Editing a minibinder against an MsnO8 family oxidoreductase

The target was an MsnO8 family LLM class oxidoreductase from Actinomycetes.

Target sequence: MRISLLDRSRTRAGRDEQAALADSVERAVAAEQLGYHRFWVAEHHTVPGIASGAPAVLLAAIGQRTERIRLGSGGVMLPNHRPLVVAEQFLMLEALTPGRIDLGLGRSLGFTAPVREALGRTEASTEDFAAEVGQVRDLLEGTAPLTARPVATEPPPMHLLATGAGLGIAARL

Starting binder sequence: SDVVVVVRHKDGTVTVTFRGESFTFNPKSPKELEKMLKFLKERGVNAAVIIGFKGSVKLRIILDEDAPDIIIDLDN

Predicted complex (target, then binder):
Amino acid sequence: MRISLLDRSRTRAGRDEQAALADSVERAVAAEQLGYHRFWVAEHHTVPGIASGAPAVLLAAIGQRTERIRLGSGGVMLPNHRPLVVAEQFLMLEALTPGRIDLGLGRSLGFTAPVREALGRTEASTEDFAAEVGQVRDLLEGTAPLTARPVATEPPPMHLLATGAGLGIAARL
Amino acid sequence: SDVVVVVRHKDGTVTVTFRGESFTFNPKSPKELEKMLKFLKERGVNAAVIIGFKGSVKLRIILDEDAPDIIIDLDN
Repeated sequence: MRISLLDRSRTRAGRDEQAALADSVERAVAAEQLGYHRFWVAEHHTVPGIASGAPAVLLAAIGQRTERIRLGSGGVMLPNHRPLVVAEQFLMLEALTPGRIDLGLGRSLGFTAPVREALGRTEASTEDFAAEVGQVRDLLEGTAPLTARPVATEPPPMHLLATGAGLGIAARL
Repeated sequence: SDVVVVVRHKDGTVTVTFRGESFTFNPKSPKELEKMLKFLKERGVNAAVIIGFKGSVKLRIILDEDAPDIIIDLDN
């Protein structure tokens, strides 16, 4: 049975947020040596003690320090982003770290109204989320009207993070 | 004990056990996944699922805020 980790880049006692970010990289290196199948990184914004605002950036750093472990977003909170930019980031990750990248997508908004305003997104209906997931899929696969670059022969596999009501979205794919 | 035990059976079903109570489900069924998550939540275990577009299903067990979550492949 394959086991993976999902990391939030949270501070530990006596360490600052910069150290927490470096610790995430070292934890991924250790996870590879211990035989974990995959290392997922979370997305959080403006939370004290959590340094995980840009999953793709952290995955790029980890990819340069590891050789075999799969690396994924657990997840990119798609309402906080533009689908084209997400696709481009993960196509770049795939090019830099071939055959090892997973795109996990979530639906969570910023935790507070000021954060949601700063991210430019205050709502994420089920229908809007499903449409944006479809846009990312089409951009990764090369079937969208625009061509996201770099073009991949084998784009990163996509995943949905789901609880309760989110299972209906996942069932529709 | 305060651990979640996960057993995958030859017929493709999975059993989760917590504090001597068990729930058996088909990981390919969204309705059964929902019941499994409810079973764990009612017993104080926070969990979620990660579903791949090619049909993989993973159980995410949320232990505490200071440790990485554990993710278990249910169909591999």

All structures and binding outcomes here were computed from models of the complex, not measured.

1. The first variant was L33A+V49A+K58N. Binder Leu33 and Val49 had rested against target Leu167, Val49 also against Ala162, and Lys58 against target Trp40 near Arg38. Predicted affinity decreased relative to the starting design, which remained the incumbent. Ala49 kept its backbone hydrogen bond to Ala162, but all three positions lost their packing, probably because the shorter side chains buried less surface.

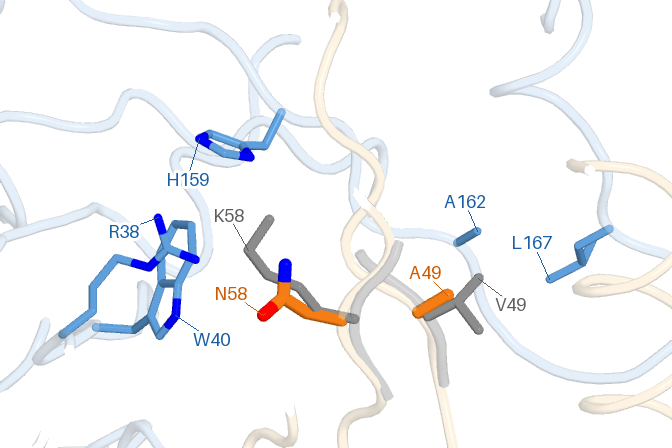
V49A and K58N near target Arg38, Trp40, Ala162 and Leu167, with old side chains gray, new ones orange and target residues blue. These views use one predicted model apiece and draw its polar contacts as dashes; the text follows the consensus of the predictions, so the two can differ.

2. P68D replaced a loop proline that lay against target Leu5 and Arg27. The edit was expected to hurt and was dropped. Asp68 contacted target Leu5, Leu6 and Asp7 and formed a salt bridge with Arg12, but repulsion from Asp7 may have outweighed that gain.

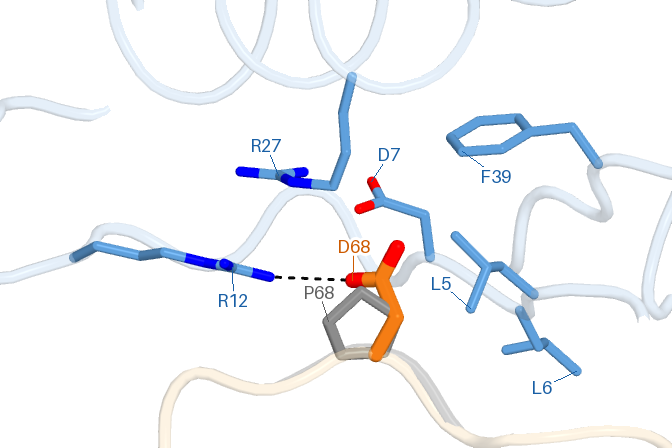
P68D among target Leu5, Asp7, Arg12 and Arg27.

3. In L37F+F53Y+D66S+I72V, binder Phe53 had nestled among target Val133, Arg137, Met158, His159, Leu160 and Leu173. Ile72 had touched target Met1, while Leu37 and Asp66 made only glancing contacts. The variant was far less likely to bind, by the model, and was discarded. No reliable complex emerged. Burying a tyrosine hydroxyl could have been costly, but no single edit could be blamed.

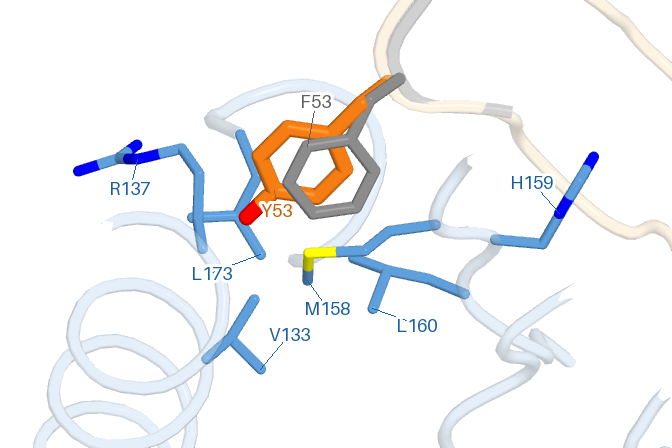
F53Y with target Val133, Arg137, Met158 and Leu160.

4. I50E changed a strand residue seated against target Trp40, His159 and Leu161. Predicted affinity decreased sharply, so Ile50 stayed. The model could not place this binder with confidence, plausibly because a charged carboxylate is expensive to bury against a largely nonpolar patch.

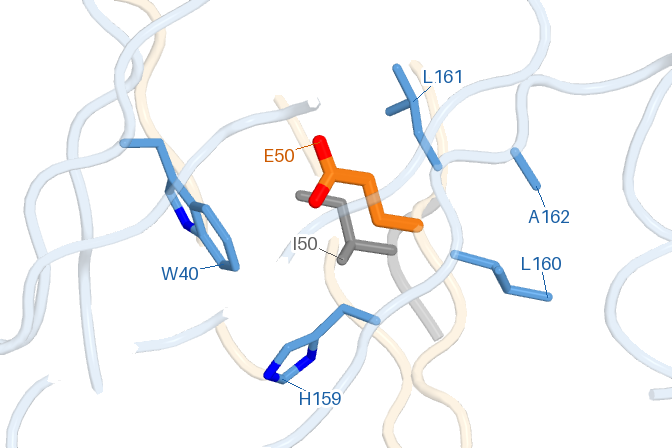
I50E with target Trp40, His159 and Leu161.

5. K58M altered the strand lysine lying on target Trp40, close to the positively charged Arg38. Predicted affinity increased, and the variant became the incumbent. Met58 packed against target Arg38, Trp40 and His159, although binder Glu65 lost its salt bridge to target Arg10. Methionine probably relieved the repulsion while keeping the reach that asparagine had lacked.

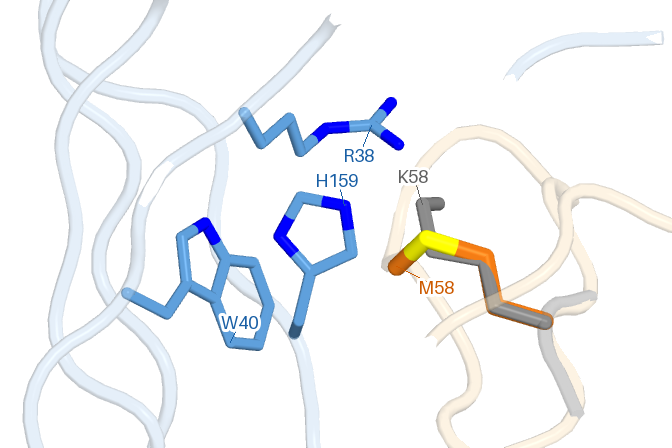
K58M beside target Arg38, Trp40 and His159.

6. Next came A48G+E65P+I71V. Binder Ala48 had grazed target Ala162 and Thr163, Glu65 had contacted target Arg10, and Ile71 had covered target Ser4, Leu6 and Trp40. The combination was expected to help and was carried forward. Gly48 stayed peripheral, Val71 gave up Leu6, and Pro65 made backbone hydrogen bonds to target Arg8 and Arg10. Binder Asp66 gained a salt bridge to Arg10, and Leu37 reached target Thr163. Proline may have steadied the loop, though its effect was not isolated.

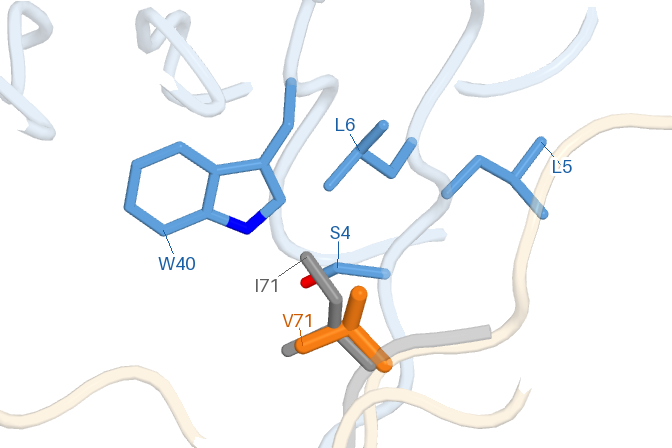
I71V beside target Ser4, Leu6 and Trp40.

7. R8W+D66Y+D69I+N76S replaced two aspartates, Asp66 paired with target Arg10 and Asp69 with target Arg8. The binder's own Arg8 and Asn76 had only brushed target Met1 and Arg2. Predicted affinity decreased, and the incumbent stood. Trp8 gained packing with Met1, and Ile69 with target Leu6 and Arg8, but both salt bridges vanished and binder Val6 and Ile72 lost Met1. Together, these losses may have exceeded the gains.

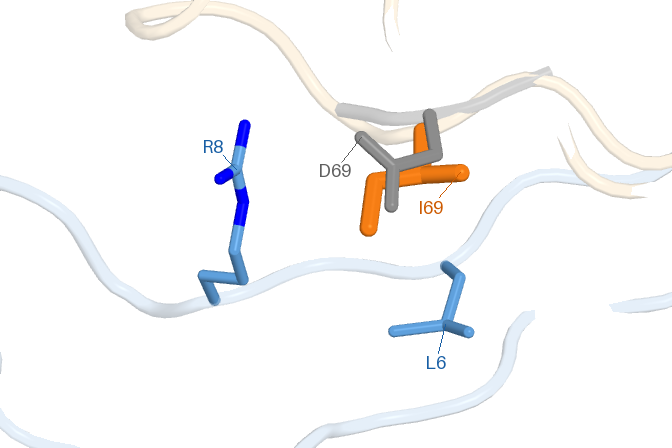
D69I beside target Leu6 and Arg8.

8. D66Y alone changed the loop aspartate bridged to target Arg10. Predicted affinity was essentially unchanged, and the edit was not kept. Tyr66 still leaned on Arg10 and added a backbone hydrogen bond to target Arg12. The salt bridge thus appeared replaceable, and this edit by itself did not explain the previous decline.

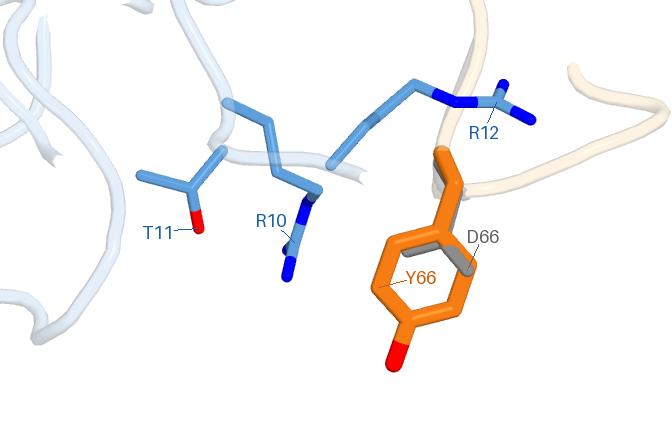
D66Y beside target Arg10, Thr11 and Arg12.

9. In I51V+A67S+D69G, binder Ile51 had bonded to the backbone of target Leu160 and touched Ala170, while Ala67 and Asp69 had both engaged target Arg8. By the model, binding was about as likely as before, so the incumbent remained. All three positions kept their backbone hydrogen bonds, and Val51 still reached Ala170. The Asp69 salt bridge disappeared, perhaps offset by new contact between binder Ile62 and target Arg8.

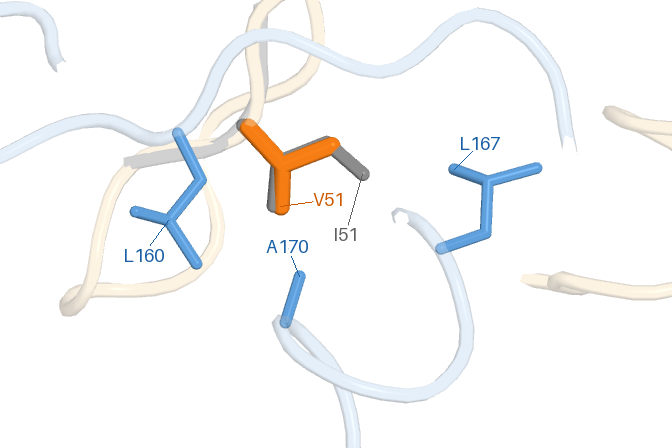
I51V with target Leu160, Leu167 and Ala170.

10. E34D+R60F+D69P followed. Binder Glu34, in the helix, had touched target Leu167, while Arg60 and Asp69 had sat by target Leu6 and Arg8. These edits were expected to hurt and were set aside. Asp34 shifted to target Gly166, Phe60 met Leu6 and Thr163, and Pro69 kept a backbone bond to Leu6 without the salt bridge. Binder Val6, Leu33 and Leu37 lost contacts, suggesting a wider disturbance of the fit.

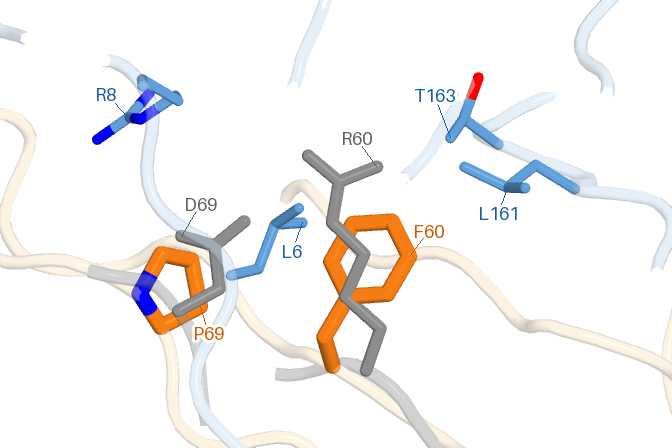
D69P and R60F near target Leu6, Arg8 and Thr163.

11. I51V+P65A+D73F combined the earlier trim beside target Ala170 with edits to Pro65, bonded to target Arg8 and Arg10, and Asp73, paired with the backbone of target Arg2. Predicted affinity decreased greatly, and the incumbent held. Phe73 touched target Arg2 and His37 but lost the backbone bond. Ala65 lost its bond to Arg8, and binder Asp66 its salt bridge. Since Val51 kept its contacts and had been tolerated before, a frayed strand end or a looser loop seemed the likelier cause.

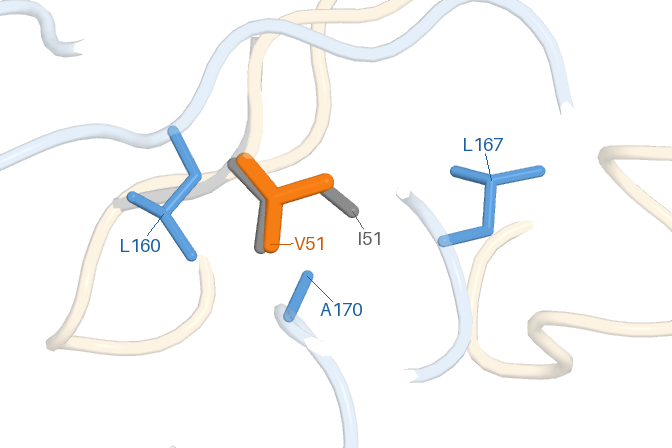
I51V near target Leu160, Leu167 and Ala170.

12. G48A+F53L+A67L+V71I restored two starting residues, at the peripheral Gly48 and at Val71 beside target Ser4 and Trp40. Phe53 had contacted target Val133 and Met158 through Leu160, and Ala67 had bonded to target Arg8. The expected effect was neutral, so nothing was adopted. Leu53 held Met158 and Leu160 and touched Arg137, Leu67 kept the backbone bond, and Ile71 regained target Leu6. An aromatic ring at position 53 appeared dispensable.

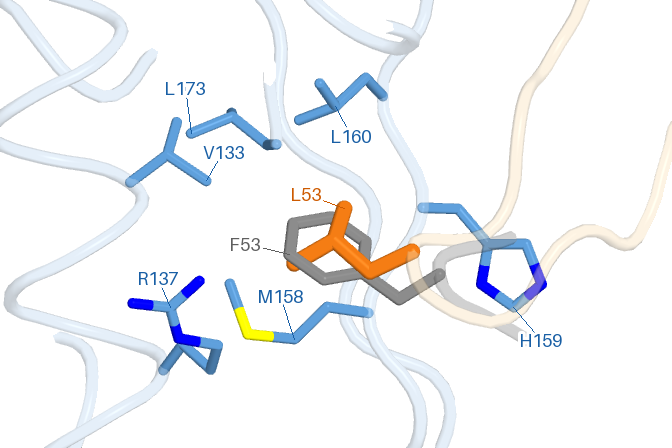
F53L with target Val133, Arg137, Met158 and Leu160.

13. V5E+V7T+F53L+A67K again changed Phe53, beside target Met158 and Leu160, and Ala67, beside target Arg8. Binder Val5 and Val7, in the first strand, had made no lasting target contact. This variant was more likely to bind, by the model, and became the incumbent. Leu53 and Lys67 preserved their backbone bonds, Glu5 and Thr7 stayed off the interface, and binder Arg8 settled against target Met1. These contacts did not clearly explain the gain.

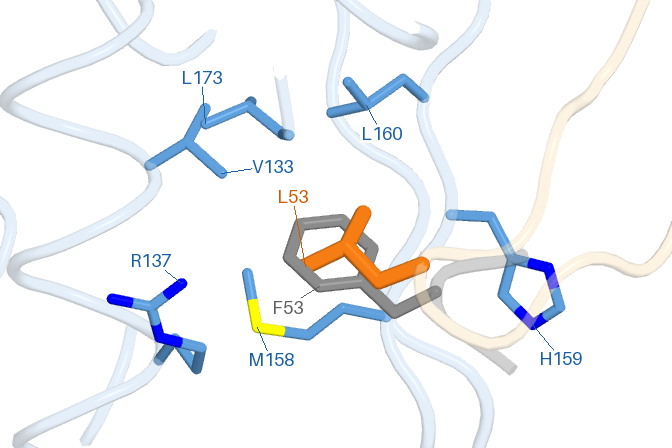
F53L near target Val133, Met158, His159 and Leu160.

14. In R8L+L37R+R60K+I72F, binder Arg8 and Ile72 had touched target Met1, Leu37 had skimmed target Thr163 and Gly164, and Arg60 had lain on target Leu6. Predicted affinity hardly moved, leaving the incumbent in place. Leu8 kept Met1, Arg37 packed against Thr163 and Phe72 added target Ile3, while Lys60 nearly let go of Leu6. Gains and losses may have cancelled.

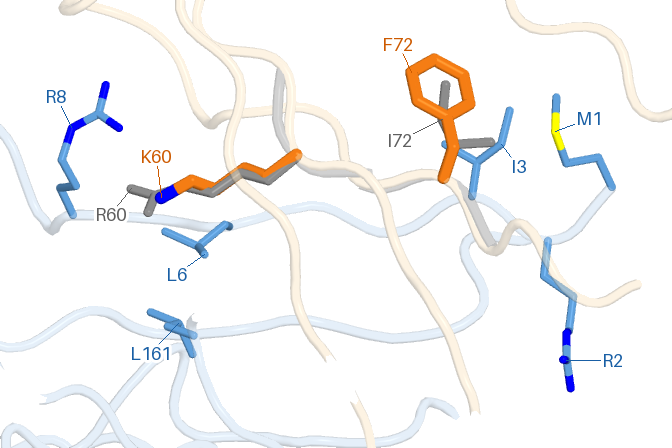
I72F and R60K near target Met1, Ile3, Leu6 and Arg8.

15. V71S changed the strand valine resting on target Ser4 and Trp40. Predicted affinity decreased, and Val71 was retained. Ser71 kept the backbone bond to Ser4 but lost both side-chain contacts, and binder Lys67 and Pro68 also lost contacts. A small polar residue probably could not cover Trp40 as valine and isoleucine had.

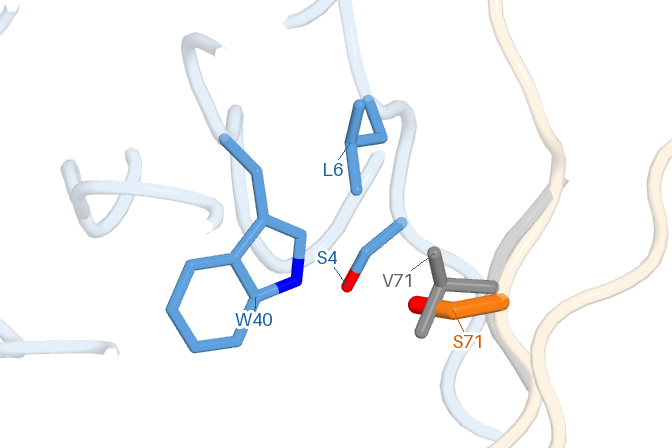
V71S beside target Ser4, Leu6 and Trp40.

The best design was variant 13, which carried V5E+V7T+A48G+F53L+K58M+E65P+A67K+I71V relative to the start. Its predicted affinity was far higher than the starting design's, and its interface was modeled with confidence.

Final binder sequence: SDVVEVTRHKDGTVTVTFRGESFTFNPKSPKELEKMLKFLKERGVNAGVIIGLKGSVMLRIILDPDKPDIVIDLDN

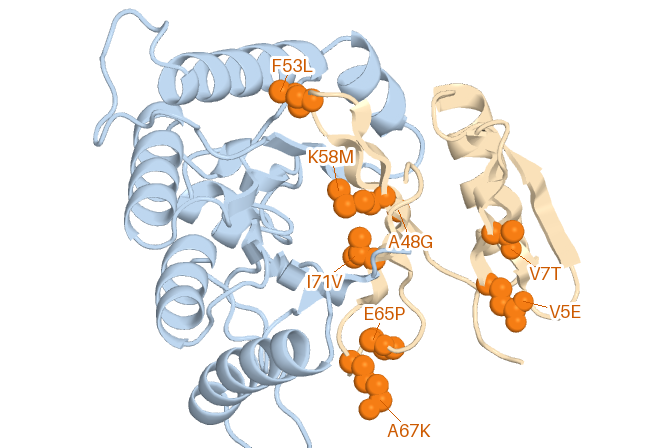
The final complex, with the target pale blue, the binder pale orange and side chains that differ from the start as orange spheres.

Overall, the predictions favored backbone pairing along two stretches of the target. Binder positions 49, 51 and 53 bonded to target Ala162, Leu160 and Met158, and positions 69, 71 and 73 to target Leu6, Ser4 and Arg2. Around target Trp40, they favored nonpolar binder side chains: isoleucine at 50, methionine at 58, and valine or isoleucine at 71. Leucine or phenylalanine suited position 53, and binder Leu33 and Val49 covered target Leu167. The preferred loop carried Pro65 and Pro68 and offered backbone hydrogen bonds to target Arg8 and Arg10, whereas the salt bridges from positions 66 and 69 each seemed replaceable.

The clearest things to avoid, by the model, were acidic side chains at 50 or 68 and serine at 71. Alanine at 33 and 49, tyrosine at 53, proline at 69 and phenylalanine at 73 were also suspect, though each was seen only alongside other edits.